# Editing a nanobody against a MarR family regulator

The target is a MarR family transcriptional regulator from Pseudomonadota: MFTVQRIYAYRPDPEQTAVFIDRLYPRGIRKEVFATALWLKDITPSANLRRWYHENPAEHFDGFVSRYHEELHGDTEQTAIRQLLELERQHGSILLLTAVKDPHHSHVSALEQFLGTSFEYRD

The starting binder is a 117-residue nanobody: QVQLVESGGGLVQAGDSLRLSCAASGRTLSFYVMGWFRQAPGKERERVASILLAIGYTDYADSVKGRFTISRDNAKRTLYLQMNTLKPEDTAVYYCAARASPTLLYWGQGTQVTVSS

The predicted pose of the binder on its target:
């Protein structure tokens, strides 16, 4: 099972297997807190794709999802996906952390669609 | 191998205090975060308290805030849970848990706490 939470609400807990799924280091998060999460950078959209999306988010979102799904078929990204799915198998529950303001309309929801599973979104 | 061993449980009356200890033994590992969990009969295991060891940040379940205190003694490599004003609903097996990495979790065997009215 995958649960999505914004990293700004994250409280480290030994039972939680926490995985951070943004490309950039989250502003305002202390190093010691961030170190408790696995940074799965290779599952994230490329820097070029992220930059293109942010030039016009409203018009580019559908194209962003399609291009991100194309990137997820790459060797590096598939290795990261296998790592994530293996962690879920081993631990049963994975906490996905993001700094994105609206995870429902982002690379997080695009990843959810690609994996064909439901994420539980927390405030 | 690393082992976590809890102690200090027992039978007490409502309003009493107990102090649980969790000692780590085996090869030397640096833990990032540790915590206490409990499981009452017929219920799911729940988090009681956690501590981020590098900076001492603590977090508590609402049901124990103001009554329980998590702490550590680095010199002895021991985690503590001070439980004050105990209630019958605190009756459970208490477990210590620790992470040595984001993906490496250790559990203790548990210690029974029983609070009678």
């Amino acid at each position: 099972m995958f649960t999505v939470q914004r990293i700004y609400a994250y409280r480290p807990d030994p039972e939680q297997t926490a995985v951070f799924i943004d490309r950039l280091y989250p502003r305002g998060i202390r190093k010691e807190v961030f170190a408790t999460a696995l940074w799965l950078k290779d599952i994230t959209p490329s820097a070029n794709l992220r930059r293109w999306y942010h030039e016009n988010p409203a018009e580019h979102f559908d194209g962003f999802v399609s291009r991100y799904h194309e990137e997820l078929h790459g060797d590096t990204e598939q290795t990261a996906i296998r790592q994530l799915l293996e962690l879920e198998r081993q631990h049963g529950s994975i906490l996905l952390l993001t700094a994105v303001k609206d995870p429902h309309h982002s690379h997080v929801s695009a990843l959810e669609q690609f994996l064909g599973t439901s994420f539980e979104y927390r405030d | 191998q690393v082992q976590l061993v809890e102690s200090g449980g027992g039978l007490v009356q409502a309003g009493d205090s107990l102090r649980l200890s969790c000692a780590a033994s085996g090869r030397t590992l640096s833990f990032y975060v540790m915590g206490w969990f409990r499981q009452a009969p017929g219920k799911e295991r729940e988090r009681v308290a956690s501590i981020l060891l590098a900076i001492g940040y603590t977090d508590y379940a609402d049901s124990v805030k103001g009554r329980f205190t998590i702490s550590r003694d680095n010199a002895k490599r021991t985690l503590y849970l001070q439980m004050n004003t105990l209630k019958p609903e605190d009756t459970a097996v208490y477990y210590c848990a620790a992470r040595a990495s984001p993906t490496l979790l250790y559990w203790g065997q548990g210690t029974q706490v029983t609070v009678s009215s």

Numbering is sequential along each chain, with no antibody scheme applied. The site on the target includes a loop from Arg11 to Thr17, a partly helical stretch from Arg30 to Leu38, and the helical residues Leu87 and His91. All structures and effects described here are computed predictions of the interface, not measurements.

Each mutant is built on and compared with the current lead, which is at first the starting binder. Edits always name binder residues.

## CDR2 and CDR1

Problem: Binder Tyr57 in CDR2 hydrogen-bonds to target Arg30 and rests against it. Predicted gain, loss or no change from Tyr57Glu?

Solution: No real change, so the current lead stays. Glutamate might be expected to pair with the arginine, but it makes no lasting contact. The tyrosine's interaction appears dispensable.

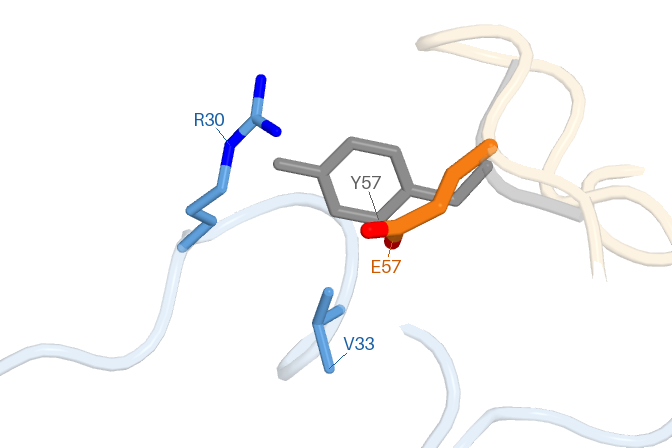
Tyr57Glu beside target Arg30 and Val33, with the old side chain gray, the new one orange and target residues blue. Dashes in these pictures mark polar contacts in a single prediction; the discussion ignores those that don't recur across predictions.

Problem: Binder Leu52 in CDR2 lies against target Glu32 and Val33. What's the predicted verdict on Leu52Arg?

Solution: Strongly unfavourable, and the edit is dropped. No reliable bound arrangement emerges. Although target Glu32 offers an opposite charge, a long, charged side chain probably fits poorly where leucine covers a nonpolar surface.

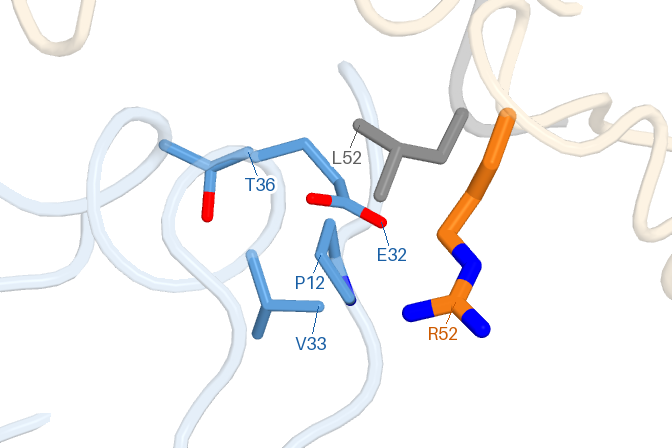
Leu52Arg with target Pro12, Glu32, Val33 and Thr36.

Problem: Binder Thr28 in CDR1 has no stable contact with the target. Is Thr28Asp expected to keep, gain or lose binding?

Solution: Likely to gain, and this mutant becomes the current lead. The aspartate also stays clear of the target, while binder Leu52 loses its contact with target Glu32. The contacts do not explain the improvement.

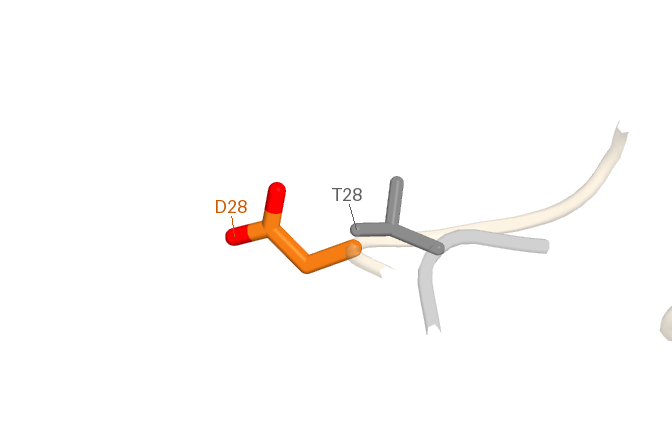
Thr28Asp, with no target residue near enough to be drawn.

## The tip of CDR3 and the base of CDR2

Problem: Binder Pro102 in CDR3 nestles against target Thr36, Ala37 and Leu38. Is Pro102Ser predicted to strengthen or weaken binding?

Solution: Predicted to weaken it greatly, so proline stays. The mutant cannot be placed on the target with confidence. Small, polar serine probably offers too little to this largely hydrophobic patch.

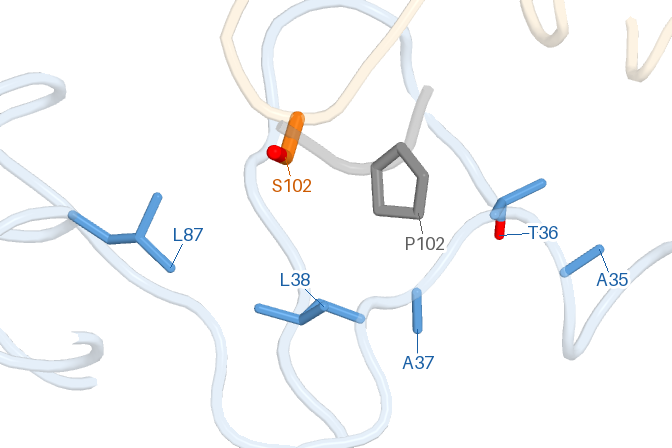
Pro102Ser with target Ala35 to Leu38 and Leu87.

Problem: Starting from that same proline and its contacts, does Pro102Ile improve predicted binding over the current lead?

Solution: Yes, and the edit is carried forward. Isoleucine keeps target Leu38 and trades Thr36 and Ala37 for Thr17 and Leu87. Binder Leu52 regains target Glu32, while binder Tyr32, Arg99 and Thr103 stop packing against target Ala35, Thr17 and Leu87, respectively. A branched hydrocarbon spanning two leucines plausibly outweighs those losses.

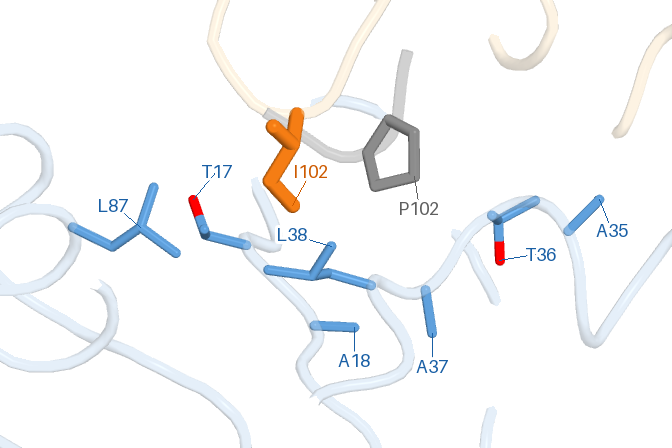
Pro102Ile with target Thr17, Ala18, Ala35 to Leu38, and Leu87.

Problem: Binder Ser50 in CDR2 hydrogen-bonds to the backbone of target Pro12 and touches Asp13. Modelled gain, loss or no change from Ser50Glu?

Solution: A large loss, and the edit is set aside. The model finds no convincing way to dock it. Glutamate probably crowds the loop and brings a negative charge too near target Asp13.

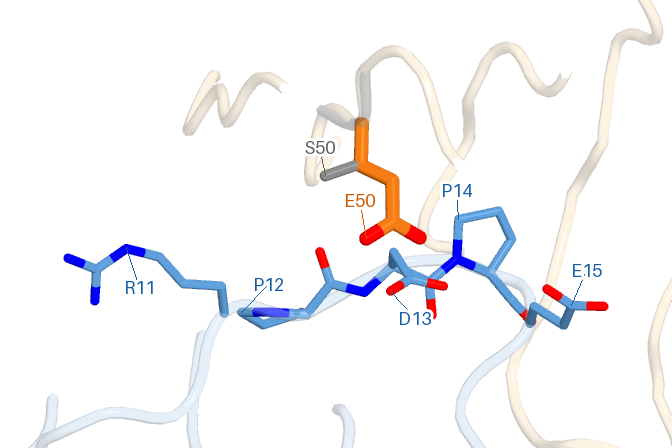
Ser50Glu laid onto the earlier design's pose, with target Arg11 to Glu15.

Problem: Binder Ile102 touches target Thr17, Leu38 and Leu87. What's the computed verdict on Ile102Gly?

Solution: Very unfavourable, so isoleucine stays. The bound position becomes uncertain. Glycine removes the side chain and may loosen the loop. Together with the serine result, this suggests that the position needs nonpolar bulk.

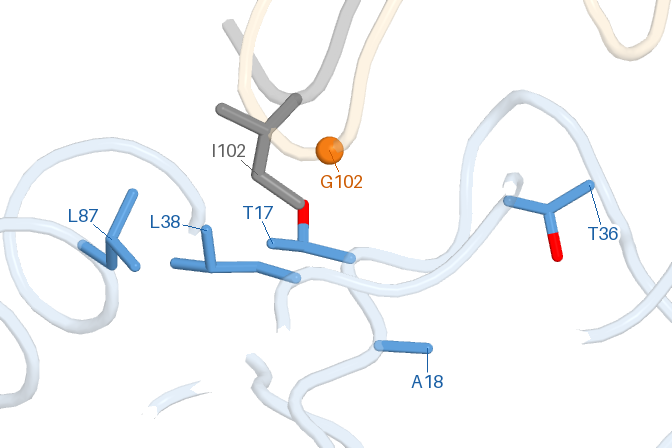
Ile102Gly with target Thr17, Ala18, Thr36, Leu38 and Leu87.

## Around the target's Pro14

Problem: Binder Ala98 in CDR3 only grazes target Pro14. Is Ala98Leu expected to keep, gain or lose binding?

Solution: Likely to lose, and it is not kept. Leucine makes no consistent target contact. Binder Val33 picks up target Thr36, but binder Tyr32 loses its contact there, and binder Ile102 leaves target Leu87. The extra bulk may shift the neighbouring loops.

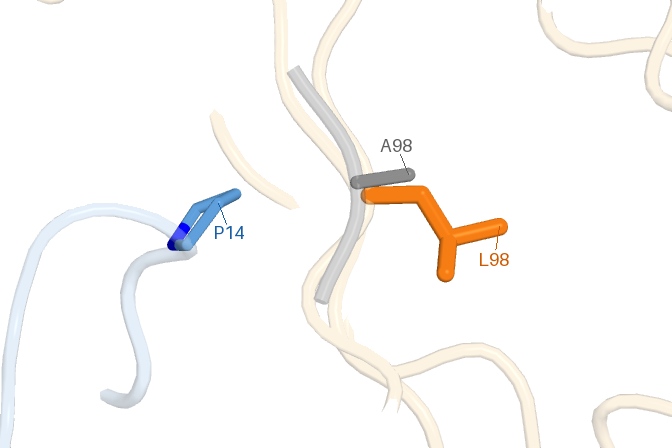
Ala98Leu near target Pro14.

Problem: Binder Arg99 in CDR3 lies against target Pro14, hydrogen-bonding to its backbone and to target Thr17. Is Arg99Trp predicted to strengthen or weaken binding?

Solution: Predicted to weaken it sharply, so arginine remains. No trustworthy complex is obtained. Arginine is flexible and has several hydrogen-bond donors, and a rigid indole with one donor probably cannot satisfy the same partners.

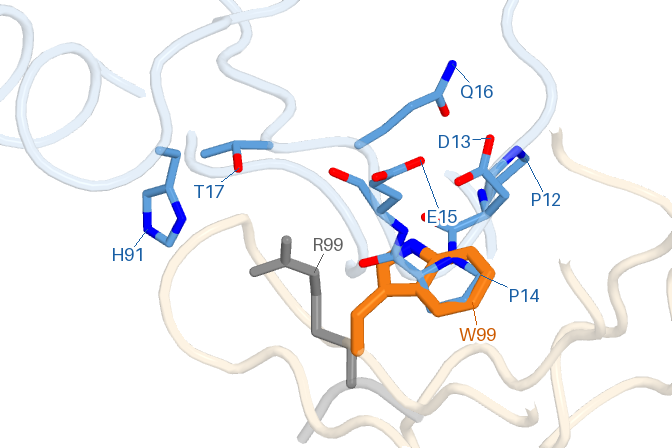
Arg99Trp laid onto the earlier design's pose, with target Pro12 to Thr17 and His91.

Problem: Binder Leu105 in CDR3 also leans on target Pro14. Does Leu105Asn improve on the current lead's predicted binding?

Solution: No, it is on a par, and the lead is unchanged. Asparagine hydrogen-bonds to the backbone of target Pro14. Binder Arg99 adds a bond to the backbone of target Glu15, and binder Ile102 exchanges target Thr17 for Ala37. The polar gains seem only to offset the lost packing.

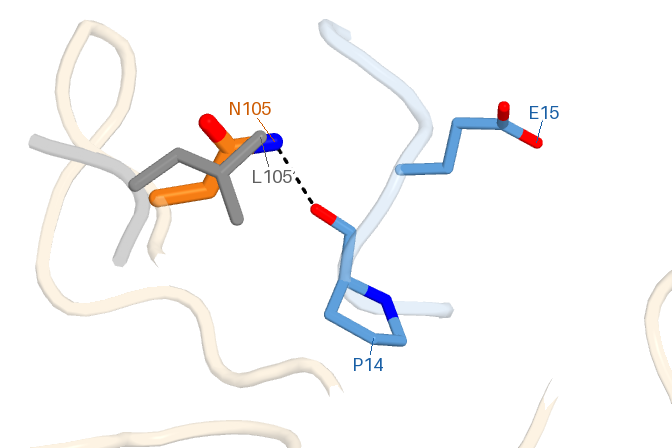
Leu105Asn with target Pro14 and Glu15.

Problem: Binder Met34 in CDR1 just brushes target Pro14. Predicted gain, loss or no change from Met34Leu?

Solution: Essentially no change, so methionine stays. Leucine is equally marginal to the interface, and binder Val33 gains a contact with target Thr36. This position probably serves mainly the nanobody's own core, where either hydrophobic residue can fit.

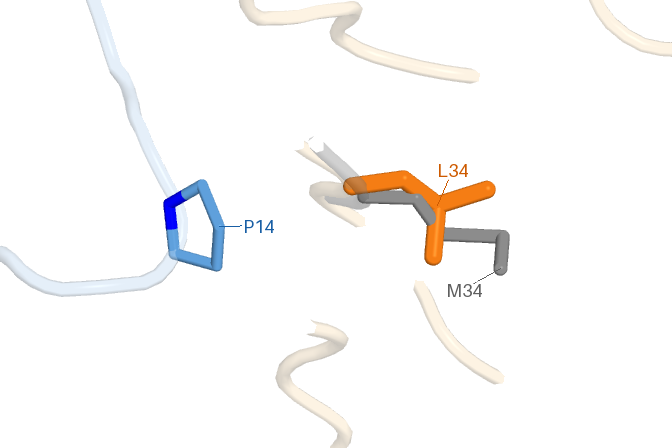
Met34Leu near target Pro14.

Problem: Binder Ala98 still makes only glancing contact with target Pro14. What's the modelled verdict on Ala98Ile?

Solution: Strongly unfavourable, and alanine is retained. Isoleucine gets no better hold on target Pro14, while binder Leu52 loses target Glu32 and binder Ile102 loses target Leu87. Both larger residues tried here cost that Leu87 contact, suggesting that a small side chain helps position CDR3.

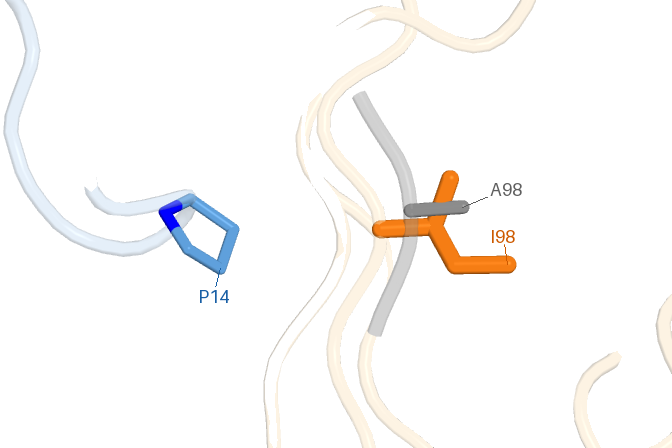
Ala98Ile near target Pro14.

## Along the target's Arg30 to Leu38 stretch

Problem: Binder Tyr32 in CDR1 rests on target Thr36, and binder Ile102 on target Thr17, Leu38 and Leu87. Is Tyr32Leu + Ile102Pro expected to keep, gain or lose binding?

Solution: Likely to gain, making this the current lead. Leucine keeps the Thr36 contact, proline returns to target Thr36, Ala37 and Leu38, and binder Thr103 recovers target Leu87.

This mutant differs from the earlier Thr28Asp lead only by Tyr32Leu, so the leucine appears helpful when proline is present. It may fit more neatly against target Thr36 than the aromatic ring does. Its effect alongside isoleucine is untested.

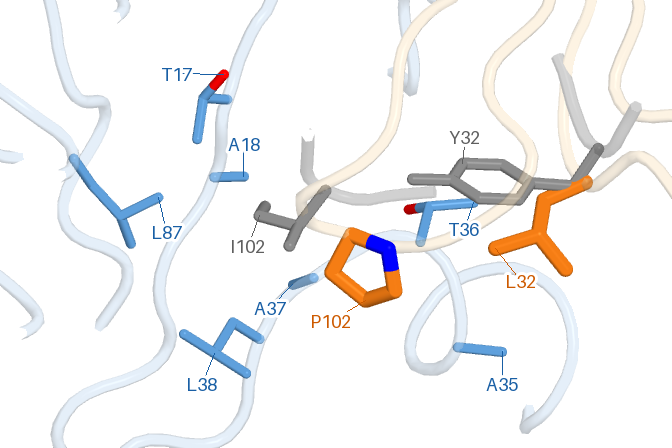
Tyr32Leu + Ile102Pro with target Thr17, Ala18, Ala35 to Leu38, and Leu87.

Problem: Binder Ser30 in CDR1 has no persistent target contact, while binder Tyr57 hydrogen-bonds to and lies against target Arg30. Is Ser30Glu + Tyr57Leu predicted to strengthen or weaken binding?

Solution: Neither. Predicted binding stays about the same, and the pair is not adopted. Neither new side chain settles against the target. Both positions seem tolerant, although opposing effects could cancel.

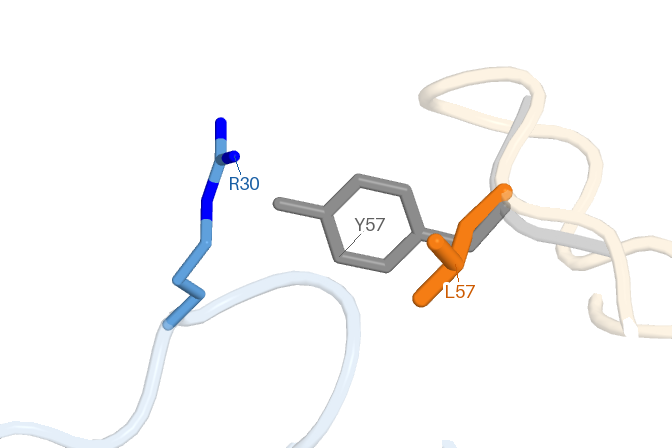
The Tyr57Leu edit beside target Arg30.

Problem: With binder Tyr57 still engaging target Arg30, does Tyr57His improve predicted binding over the current lead?

Solution: No, it is comparable, so tyrosine stays. Histidine does not hold on to the target, and binder Leu52 loses target Glu32. Every replacement at position 57 gives up target Arg30 without evident cost, which suggests that this hydrogen bond contributes little.

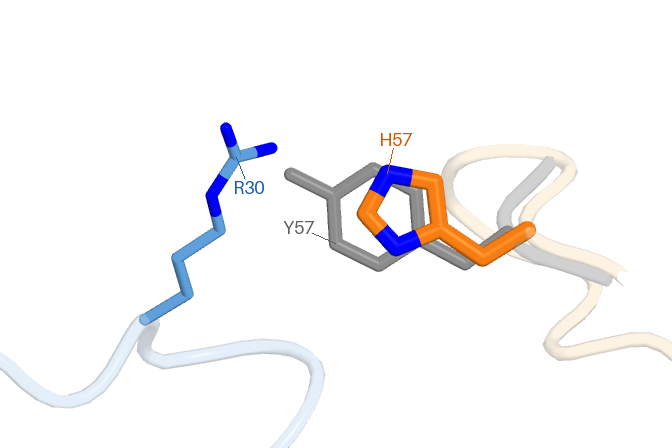
Tyr57His beside target Arg30.

Problem: Binder Leu52 covers target Glu32 and Val33 in the current lead. Computed gain, loss or no change from Leu52Asn?

Solution: A large loss, and the edit is discarded. Asparagine only skims target Glu32, Val33 and Thr36. It is close to leucine in size, so the likely cause is a polar amide replacing a snug hydrophobic contact.

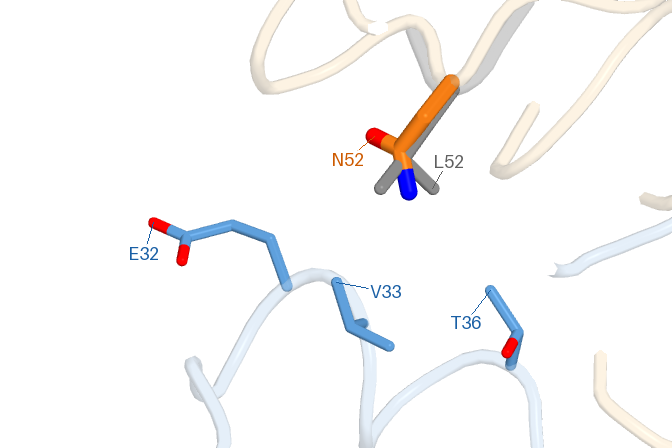
Leu52Asn with target Glu32, Val33 and Thr36.

Problem: Binder Leu52 sits on target Glu32 and Val33, and binder Leu105 now touches target Pro14 and Glu15. What's the predicted verdict on Leu52Tyr + Leu105Phe?

Solution: Heavily unfavourable, so both leucines stay. Tyrosine shifts to target Pro12, packing there and hydrogen-bonding to its backbone, while phenylalanine meets target His91. Binder Val33 loses target Asp13, and binder Tyr57 loses its bond to target Arg30. The larger rings may unseat the interface, but their separate effects are unknown.

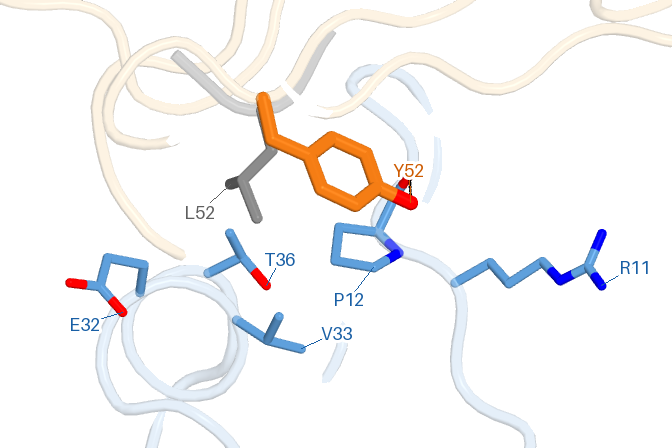
The Leu52Tyr edit with target Arg11, Pro12, Glu32, Val33 and Thr36.

## The whole interface

The best design carries Thr28Asp + Tyr32Leu, with proline restored at position 102. Its interface is modelled with confidence, and its predicted binding is far better than the starting binder's.

Its sequence is: QVQLVESGGGLVQAGDSLRLSCAASGRDLSFLVMGWFRQAPGKERERVASILLAIGYTDYADSVKGRFTISRDNAKRTLYLQMNTLKPEDTAVYYCAARASPTLLYWGQGTQVTVSS

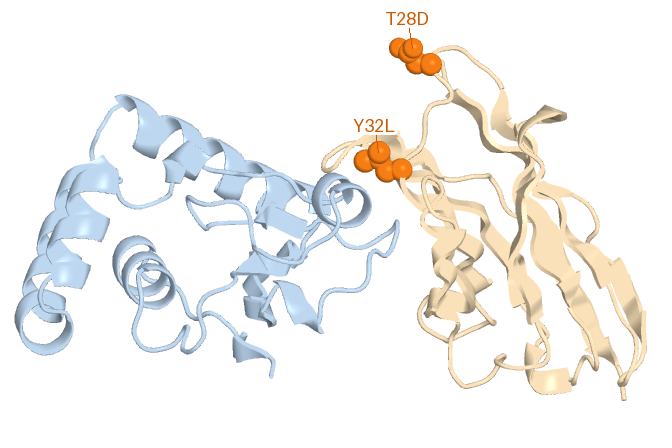
The final complex, with the target pale blue, the binder pale orange and the side chains that differ from the start as orange spheres.

The predictions favor a binder that surrounds target Pro14 with Val33, Phe37, Ala97 and Leu105, and anchors that loop with hydrogen bonds from Arg99. Binder Arg45, Arg47 and Asp59 form salt bridges with target Glu15, Asp13 and Arg11, respectively, though no mutant tests them.

On the neighbouring stretch, the models favor compact hydrophobic side chains. These are binder Leu52 against target Glu32 and Val33, binder Leu32 against target Thr36, and proline or isoleucine at binder position 102 against target Leu38. Aspartate is favored at binder position 28 for reasons the contacts leave open. Binder position 57 is permissive, while 34 tolerates leucine and 105 tolerates asparagine.

The binder changes to avoid, by these predictions, are polar or charged residues at 52, serine or glycine at 102, glutamate at 50, added bulk at 98, tryptophan at 99, and aromatic rings at 52 and 105 together.